A lysine on one helix of the target, a bacterioferritin-associated ferredoxin from Bacillota, stood out in the binding site: the starting design surrounded it with tryptophan rings and acidic side chains. That design was a 93-residue minibinder that faced the target with a β-sheet. All structures and outcomes described here came from a model's predictions, and none was measured.

Target sequence: MASKGIICTTNNVEYLAFRKAQIGGARTLEELKAVTGACGECEGCKENVDYIMTMLCGCKTVTFQDVLTAISNGAETADQVSEITGAGTDCGKCKALVANVIELGR

Starting binder sequence: GEELVEEMVEEAAEILELGKMGALVYEASLDYAKKVAEQLRKFLEERGEEVELRERDKSKSYWVTFQLNEKSYISIWYDEDDEELWIIISRRA

The predicted pose of the binder on its target:
């Protein structure tokens, strides 16, 4: 439910906007706030931002760290990461996010 | 058209020159997104920027990252599902 709704109720910032920001390279809270306009201080932000920053693919329970680990073990493509972790098999945004993590190494 | 591409590049350049972070989001096509990326590349090169370019063109996503230094970048990402062009400017501490 949080994955489809408003995260920042103060500035009306949706979950999807955070994912798009992450696909573009945003990682830290400071980057996410600047890119999305989220305030970081409302109940919606406080309840969800740690999950958003940690969880890359909720459907498959794959974290950013899981993807980084797969990369460190030799995965070079989003398809290889998906094969190892399951990320992106059901959701196109997750695969785009995996691709960005591979490009940036973070 | 081409005037919109130039305006988008100028807006991104302004954010970068002011030392800010932010995003610009536009309705766009893939071809338009590629034109914006090309014009931004030329803009950066004309200013004498040494940029590391990384580009990925896949069926579900197109994006380009212009790495300006260790902590600063401009990222252009095309969201095929929503037909949106994202230009992300980041200055990481």

The lysine, target Lys20, lay against binder Trp77 and Trp86 and formed salt bridges with binder Asp79, Asp82 and Glu84. The sheet also covered target Gly24 and Gly25, and reached target Glu31, Val35 and the helix bearing Ala99 and Glu103. Each mutant was made from the best design so far, the incumbent, and compared with it.

## Mutant 1

With p.Leu4Met/p.Arg54Ser, predicted affinity fell, and the starting design remained the incumbent. Binder Arg54, on strand 2, had formed a salt bridge with target Glu103 and a hydrogen bond to its backbone, whereas Leu4, in the binder's first helix, had no lasting target contact. The model could not place the mutant reliably. Serine is too short and lacks the charge to stand in for arginine, which makes it the likelier cause, although the mutations were not tested separately.

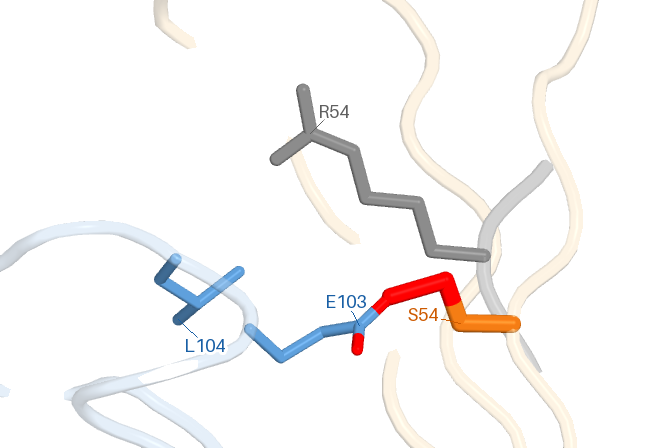
The p.Arg54Ser site, with the old side chain in gray, the new one in orange, and target Glu103 and Leu104 in blue. These views use one predicted model apiece and draw its polar contacts as dashes; the text goes by what most predictions agree on, which may be fewer bonds.

## Mutant 2

The p.Arg56Lys mutant was predicted to bind worse and was set aside. Binder Arg56, also on strand 2, had rested against target Ala99, and no dependable complex emerged with lysine. Since both residues are positive, charge alone was apparently insufficient. Arginine's longer reach or flat guanidinium group may have mattered.

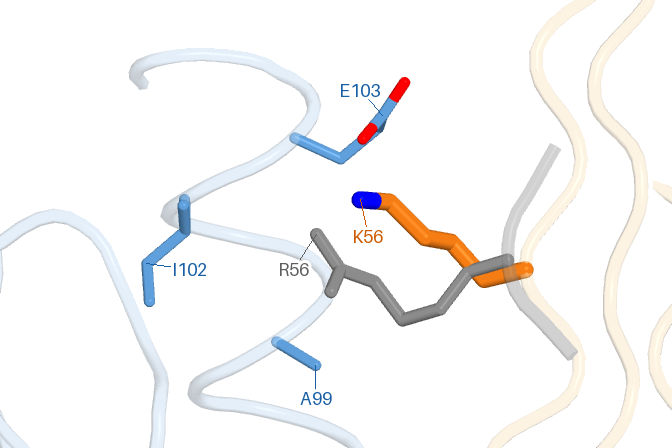
The p.Arg56Lys site with target Ala99, Ile102 and Glu103.

## Mutant 3

Predicted affinity rose with p.Ser90Ile, and this mutant became the incumbent. On binder strand 5, Ser90 had hydrogen-bonded to target Glu31. Isoleucine gave up that bond and instead packed against target Ala26 and Glu31. Elsewhere, binder Ser75 settled onto target Gly24, while binder Ile88 lost touch with target Ala21. Covering the alanine methyl group and the glutamate's carbon stem was probably worth more than a hydrogen bond that water could also supply.

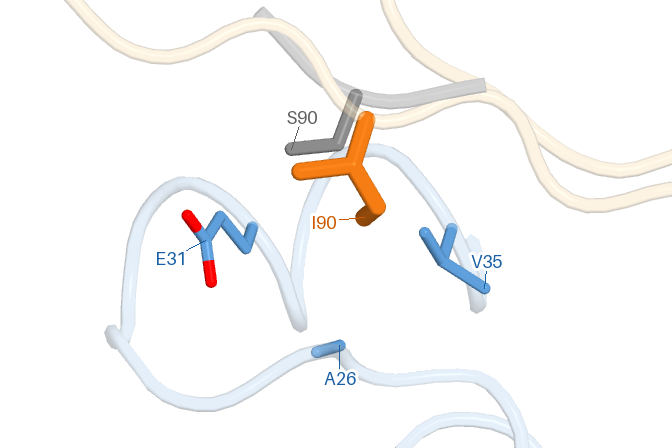
The p.Ser90Ile site with target Ala26, Glu31 and Val35.

## Mutant 4

The pair p.Met21Leu/p.Asp82Val gave much lower predicted affinity and was not kept. Both positions lay in binder loops: Met21 had stretched across target Glu30, Glu31 and Ala34, and Asp82 had paired with target Lys20. The mutant's position on the target was uncertain. Branched leucine may have fitted less well than flexible methionine, and valine cannot form a salt bridge, but the loss could not be assigned to either alone.

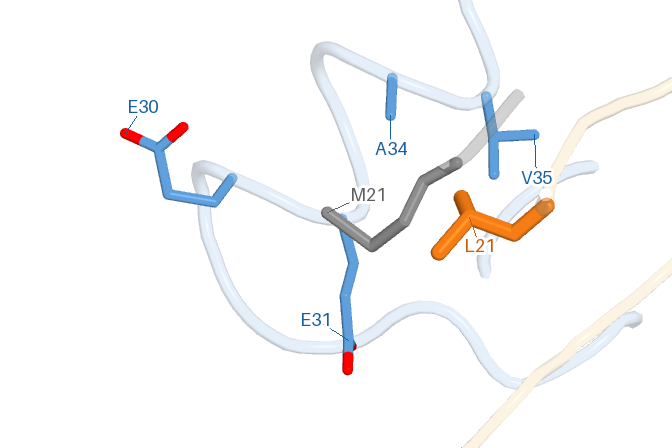
The p.Met21Leu site with target Glu30, Glu31, Ala34 and Val35.

## Mutant 5

After p.Ser61Phe/p.Gln67Tyr, predicted affinity was about the same, so the incumbent stayed. Neither original residue on binder strand 3 had consistently touched the target. Phe61 now lay against target Gly92 and Ala96, while Tyr67 hydrogen-bonded to target Glu103 and leaned on Leu104. Binder Asp82 also gained a salt bridge to target Lys93. However, binder Trp86 lost its packing with target Ala17, as did binder Arg92 with target Glu31 and Arg106. These gains and losses may have cancelled.

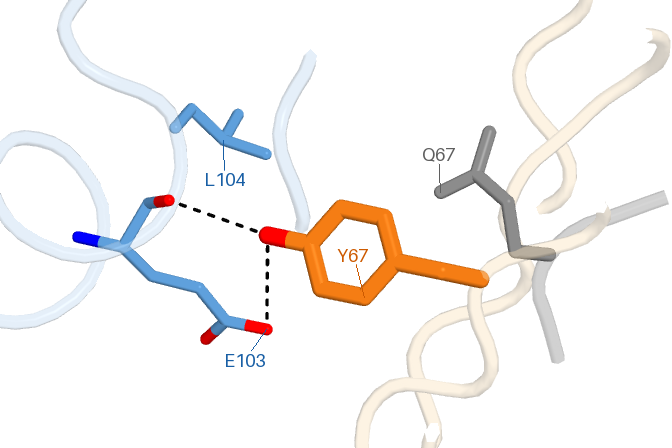
The p.Gln67Tyr site with target Glu103 and Leu104.

## Mutant 6

The mutation p.Ile76Leu left predicted affinity essentially unchanged and was not carried forward. Neither side chain engaged the target from this position on binder strand 4, although binder Trp86 again drew away from target Ala17. Side chains alternate between the faces of a sheet, so with binder residues 75 and 77 facing the target, residue 76 probably pointed away.

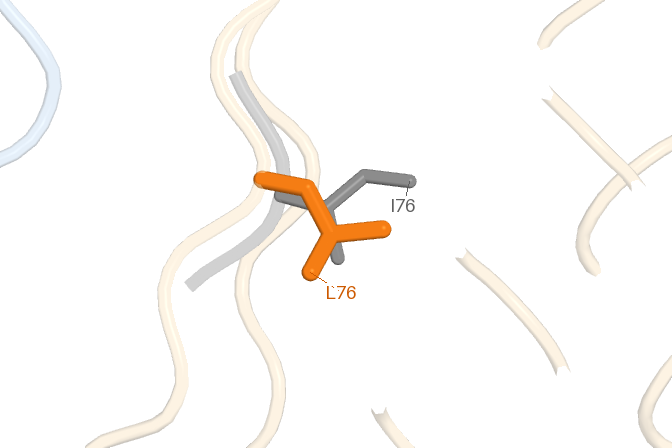
The p.Ile76Leu site, with no target residue near enough to be drawn.

## Mutant 7

The p.Trp63Phe/p.Gln67Tyr mutant was predicted to bind more tightly and replaced the incumbent. On binder strand 3, Trp63 had lain against target Glu103, whereas the smaller Phe63 met target Asn100. Binder Tyr67 reached target Leu104, which glutamine had not. Packing between binder Trp86 and target Ala17 disappeared, as did that between binder Arg92 and target Glu31. The two new rings may have suited this target helix well together. Tyr67 had also appeared in mutant 5 without a net gain, but neither mutation was tested alone, so the credit belonged to the pair.

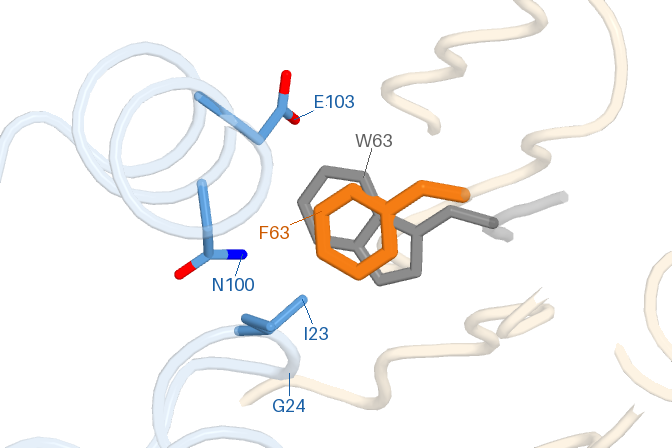
The p.Trp63Phe site with target Ile23, Gly24, Asn100 and Glu103.

## Mutant 8

With p.Ala23Ile/p.Arg56Val, the design was far less likely to bind, by the model, and the incumbent stood. Binder Ala23, on strand 1, had sat against target Val35, and binder Arg56 against target Ala99. No trustworthy arrangement was found for the mutant. Isoleucine may have crowded a close contact, while valine lacked arginine's reach and charge. Either or both could have been responsible.

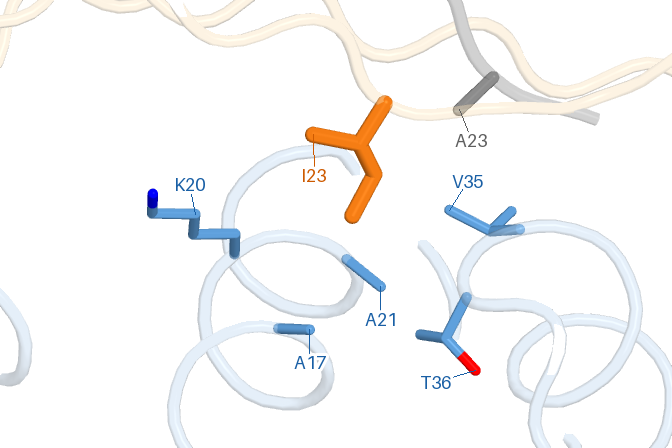
The p.Ala23Ile site with target Ala17, Lys20, Ala21, Val35 and Thr36.

## Mutant 9

Predicted affinity held roughly level with p.Glu46Arg/p.Ile90Leu, and neither mutation was retained. Position 46, in binder helix 2, made no stable target contact with either charge. Binder Leu90 covered target Ala26 and Glu31, as isoleucine had, and also touched Gly25, while binder Arg92 lost its salt bridge to target Glu31. This patch seemed to accept either shape of branched hydrophobic side chain.

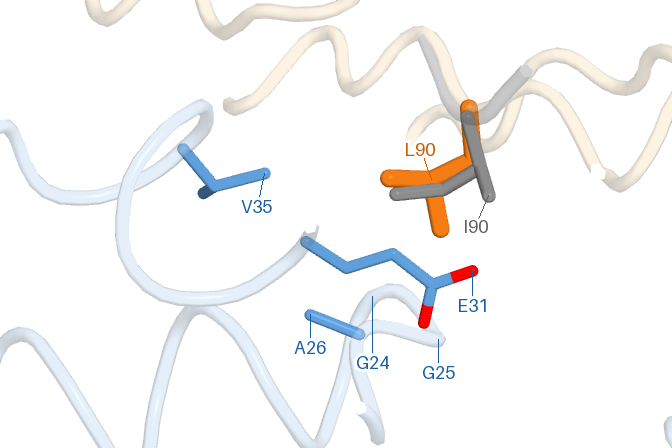
The p.Ile90Leu site with target Gly24, Gly25, Ala26, Glu31 and Val35.

## Mutant 10

The p.Ala23Phe mutant was predicted to bind far more weakly and was discarded. The methyl group of binder Ala23 had met target Val35, and with a phenyl ring added the model found no convincing complex. This single mutation showed that position 23 was sensitive in its own right, most plausibly because there was little room around it.

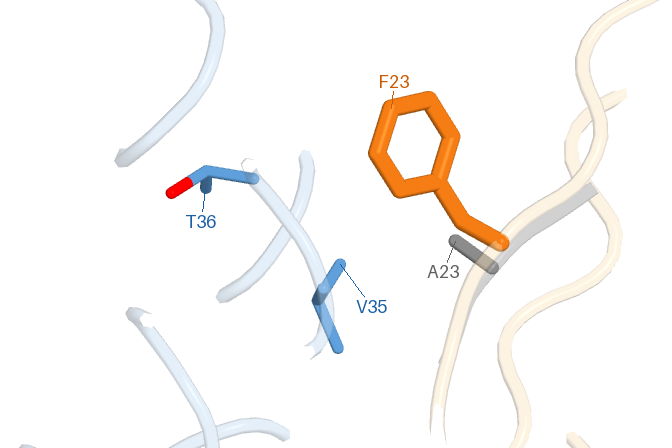
The p.Ala23Phe site with target Val35 and Thr36.

## Mutant 11

Introducing p.Ser72Ile made no appreciable difference to predicted affinity, and the incumbent was kept. Residue 72, on binder strand 4, had no persistent target contact before or after. Its neighbor Tyr73 traded a hydrogen bond to the target Gly25 backbone for one to target Asn100. Binder Asp82 gained a salt bridge to target Lys93, binder Asp79 lost its bridge to target Lys20, and binder Arg56 left target Ala99. The rearrangement appeared to balance out.

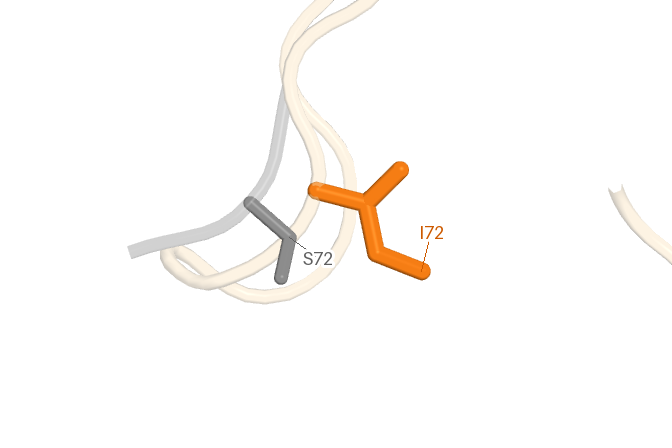
The p.Ser72Ile site, with no target residue close enough to show.

## Mutant 12

With p.Ala23Val, predicted affinity fell sharply, so alanine stayed. Although larger, binder Val23 failed to keep alanine's contact with target Val35. Binder Met21, Arg56 and Asp81 also lost their respective contacts with target Glu30, Ala99 and Lys93. New contacts from binder Asp82 to target Lys93 and from binder Arg92 to target Glu31 did not compensate. Even modest extra bulk may have pushed the surfaces out of register, an interpretation consistent with the isoleucine and phenylalanine mutants.

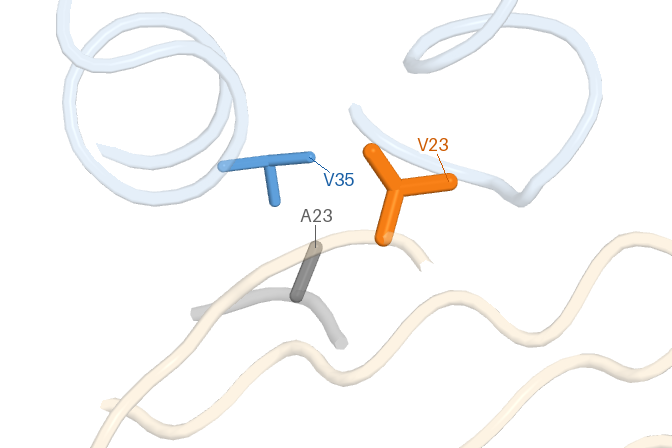
The p.Ala23Val site with target Val35.

## Mutant 13

The p.Ser75Thr mutant was predicted to bind better and became the incumbent. On binder strand 4, threonine preserved serine's packing against target Gly24 and its hydrogen bond to that residue's backbone. The differences lay elsewhere: binder Phe63 gained contact with target Ile23, and binder Tyr67 both touched and hydrogen-bonded to target Glu103. Binder Arg56 left target Ala99, and binder Asp79 and Asp81 lost their bridges to target Lys20 and Lys93, respectively. The local contacts did not explain the gain, although threonine favors β-strands and may have steadied the sheet.

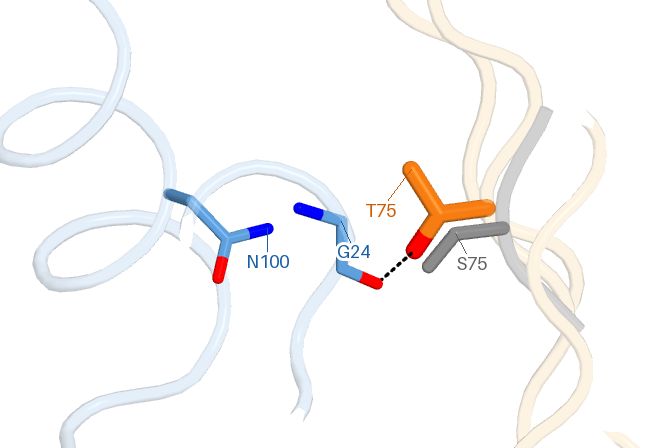
The p.Ser75Thr site with target Gly24 and Asn100.

## Mutant 14

Predicted affinity was far lower with p.Phe63Leu, which was rejected. Binder Phe63 had rested on target Ile23, but leucine only grazed it. New packing between binder Arg92 and target Arg106 did not make up the difference. Leucine is also hydrophobic, so the position probably needed the reach and broad face of an aromatic ring, which both tryptophan and phenylalanine had offered.

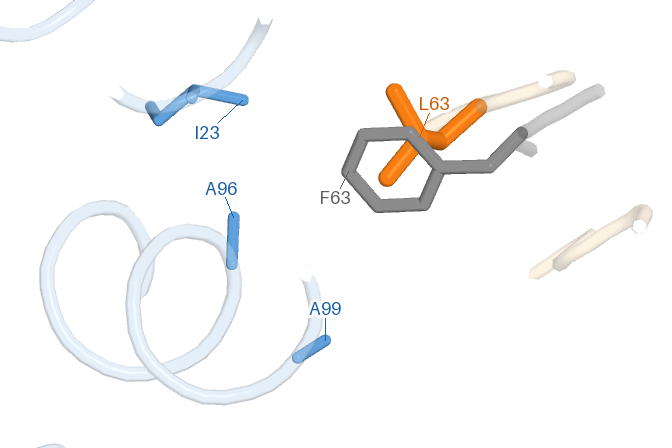
The p.Phe63Leu site with target Ile23, Ala96 and Ala99.

## Mutant 15

The mutation p.Lys58Val gave higher predicted affinity and was carried forward. Lys58, on binder strand 2, had found no regular partner, whereas valine packed against target Ala99. A compact, strand-favoring hydrophobic residue plausibly suited this small nonpolar surface. Removing a positive charge near target Lys95 may also have helped.

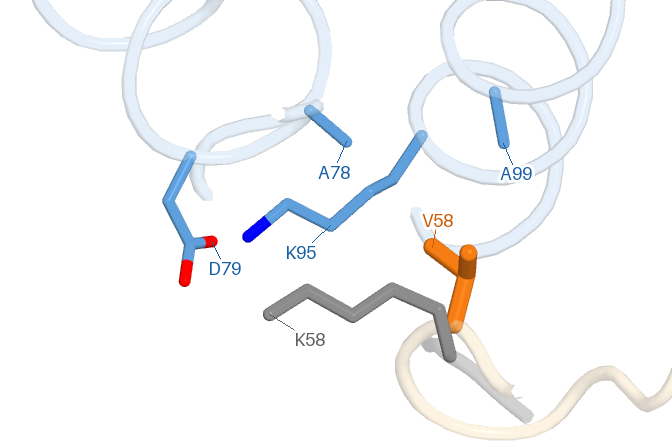
The p.Lys58Val site with target Ala78, Asp79, Lys95 and Ala99.

## Mutant 16

The p.Asp81Glu mutant was predicted to bind about as well as the incumbent and was not adopted. From its binder loop, Asp81 had only brushed target Lys93, and the longer glutamate formed a salt bridge with it. The cost of shedding water and ordering flexible side chains may have offset the attraction.

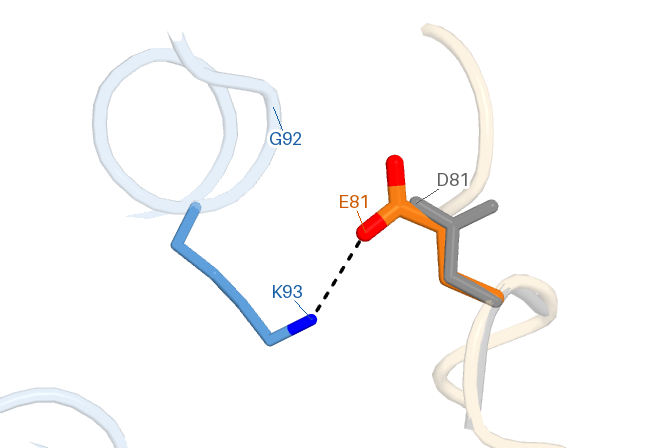
The p.Asp81Glu site with target Gly92 and Lys93.

## The final design

The best design was mutant 15, which carried p.Lys58Val/p.Trp63Phe/p.Gln67Tyr/p.Ser75Thr/p.Ser90Ile. Its predicted affinity was far higher than that of the starting design, and its interface was modelled with confidence.

Final binder sequence: GEELVEEMVEEAAEILELGKMGALVYEASLDYAKKVAEQLRKFLEERGEEVELRERDVSKSYFVTFYLNEKSYITIWYDEDDEELWIIIIRRA

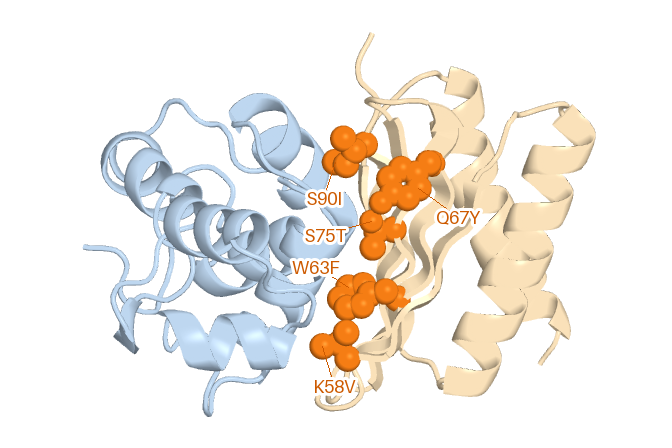
The whole final complex, with the target in pale blue, the binder in pale orange, and side chains that differ from the start as orange spheres.

The predictions favored a sheet fitted closely over target Gly24 and Gly25, whose lack of side chains left their backbone accessible to binder Thr75 and Tyr73. Around this center they favored hydrophobic packing: isoleucine or leucine at binder position 90 against target Ala26 and Glu31, valine at 58 against target Ala99, and phenylalanine at 63 against target Ile23 and Ala96, accompanied by tyrosine at 67 against target Glu103 and Leu104.

The favored design also retained binder Met21 across target Glu30, Glu31 and Ala34, and binder Arg54 and Arg56 beside target Glu103. Binder Trp77, Trp86 and nearby acidic residues met target Lys20 and Lys93, although most of these retained positions were never tested alone.

The clearest changes to avoid, by the model, were enlarging binder Ala23 opposite target Val35, replacing the ring at binder position 63 with leucine, and exchanging binder Arg56 even for lysine. Mutations away from the interface and an added loop salt bridge brought no predicted benefit.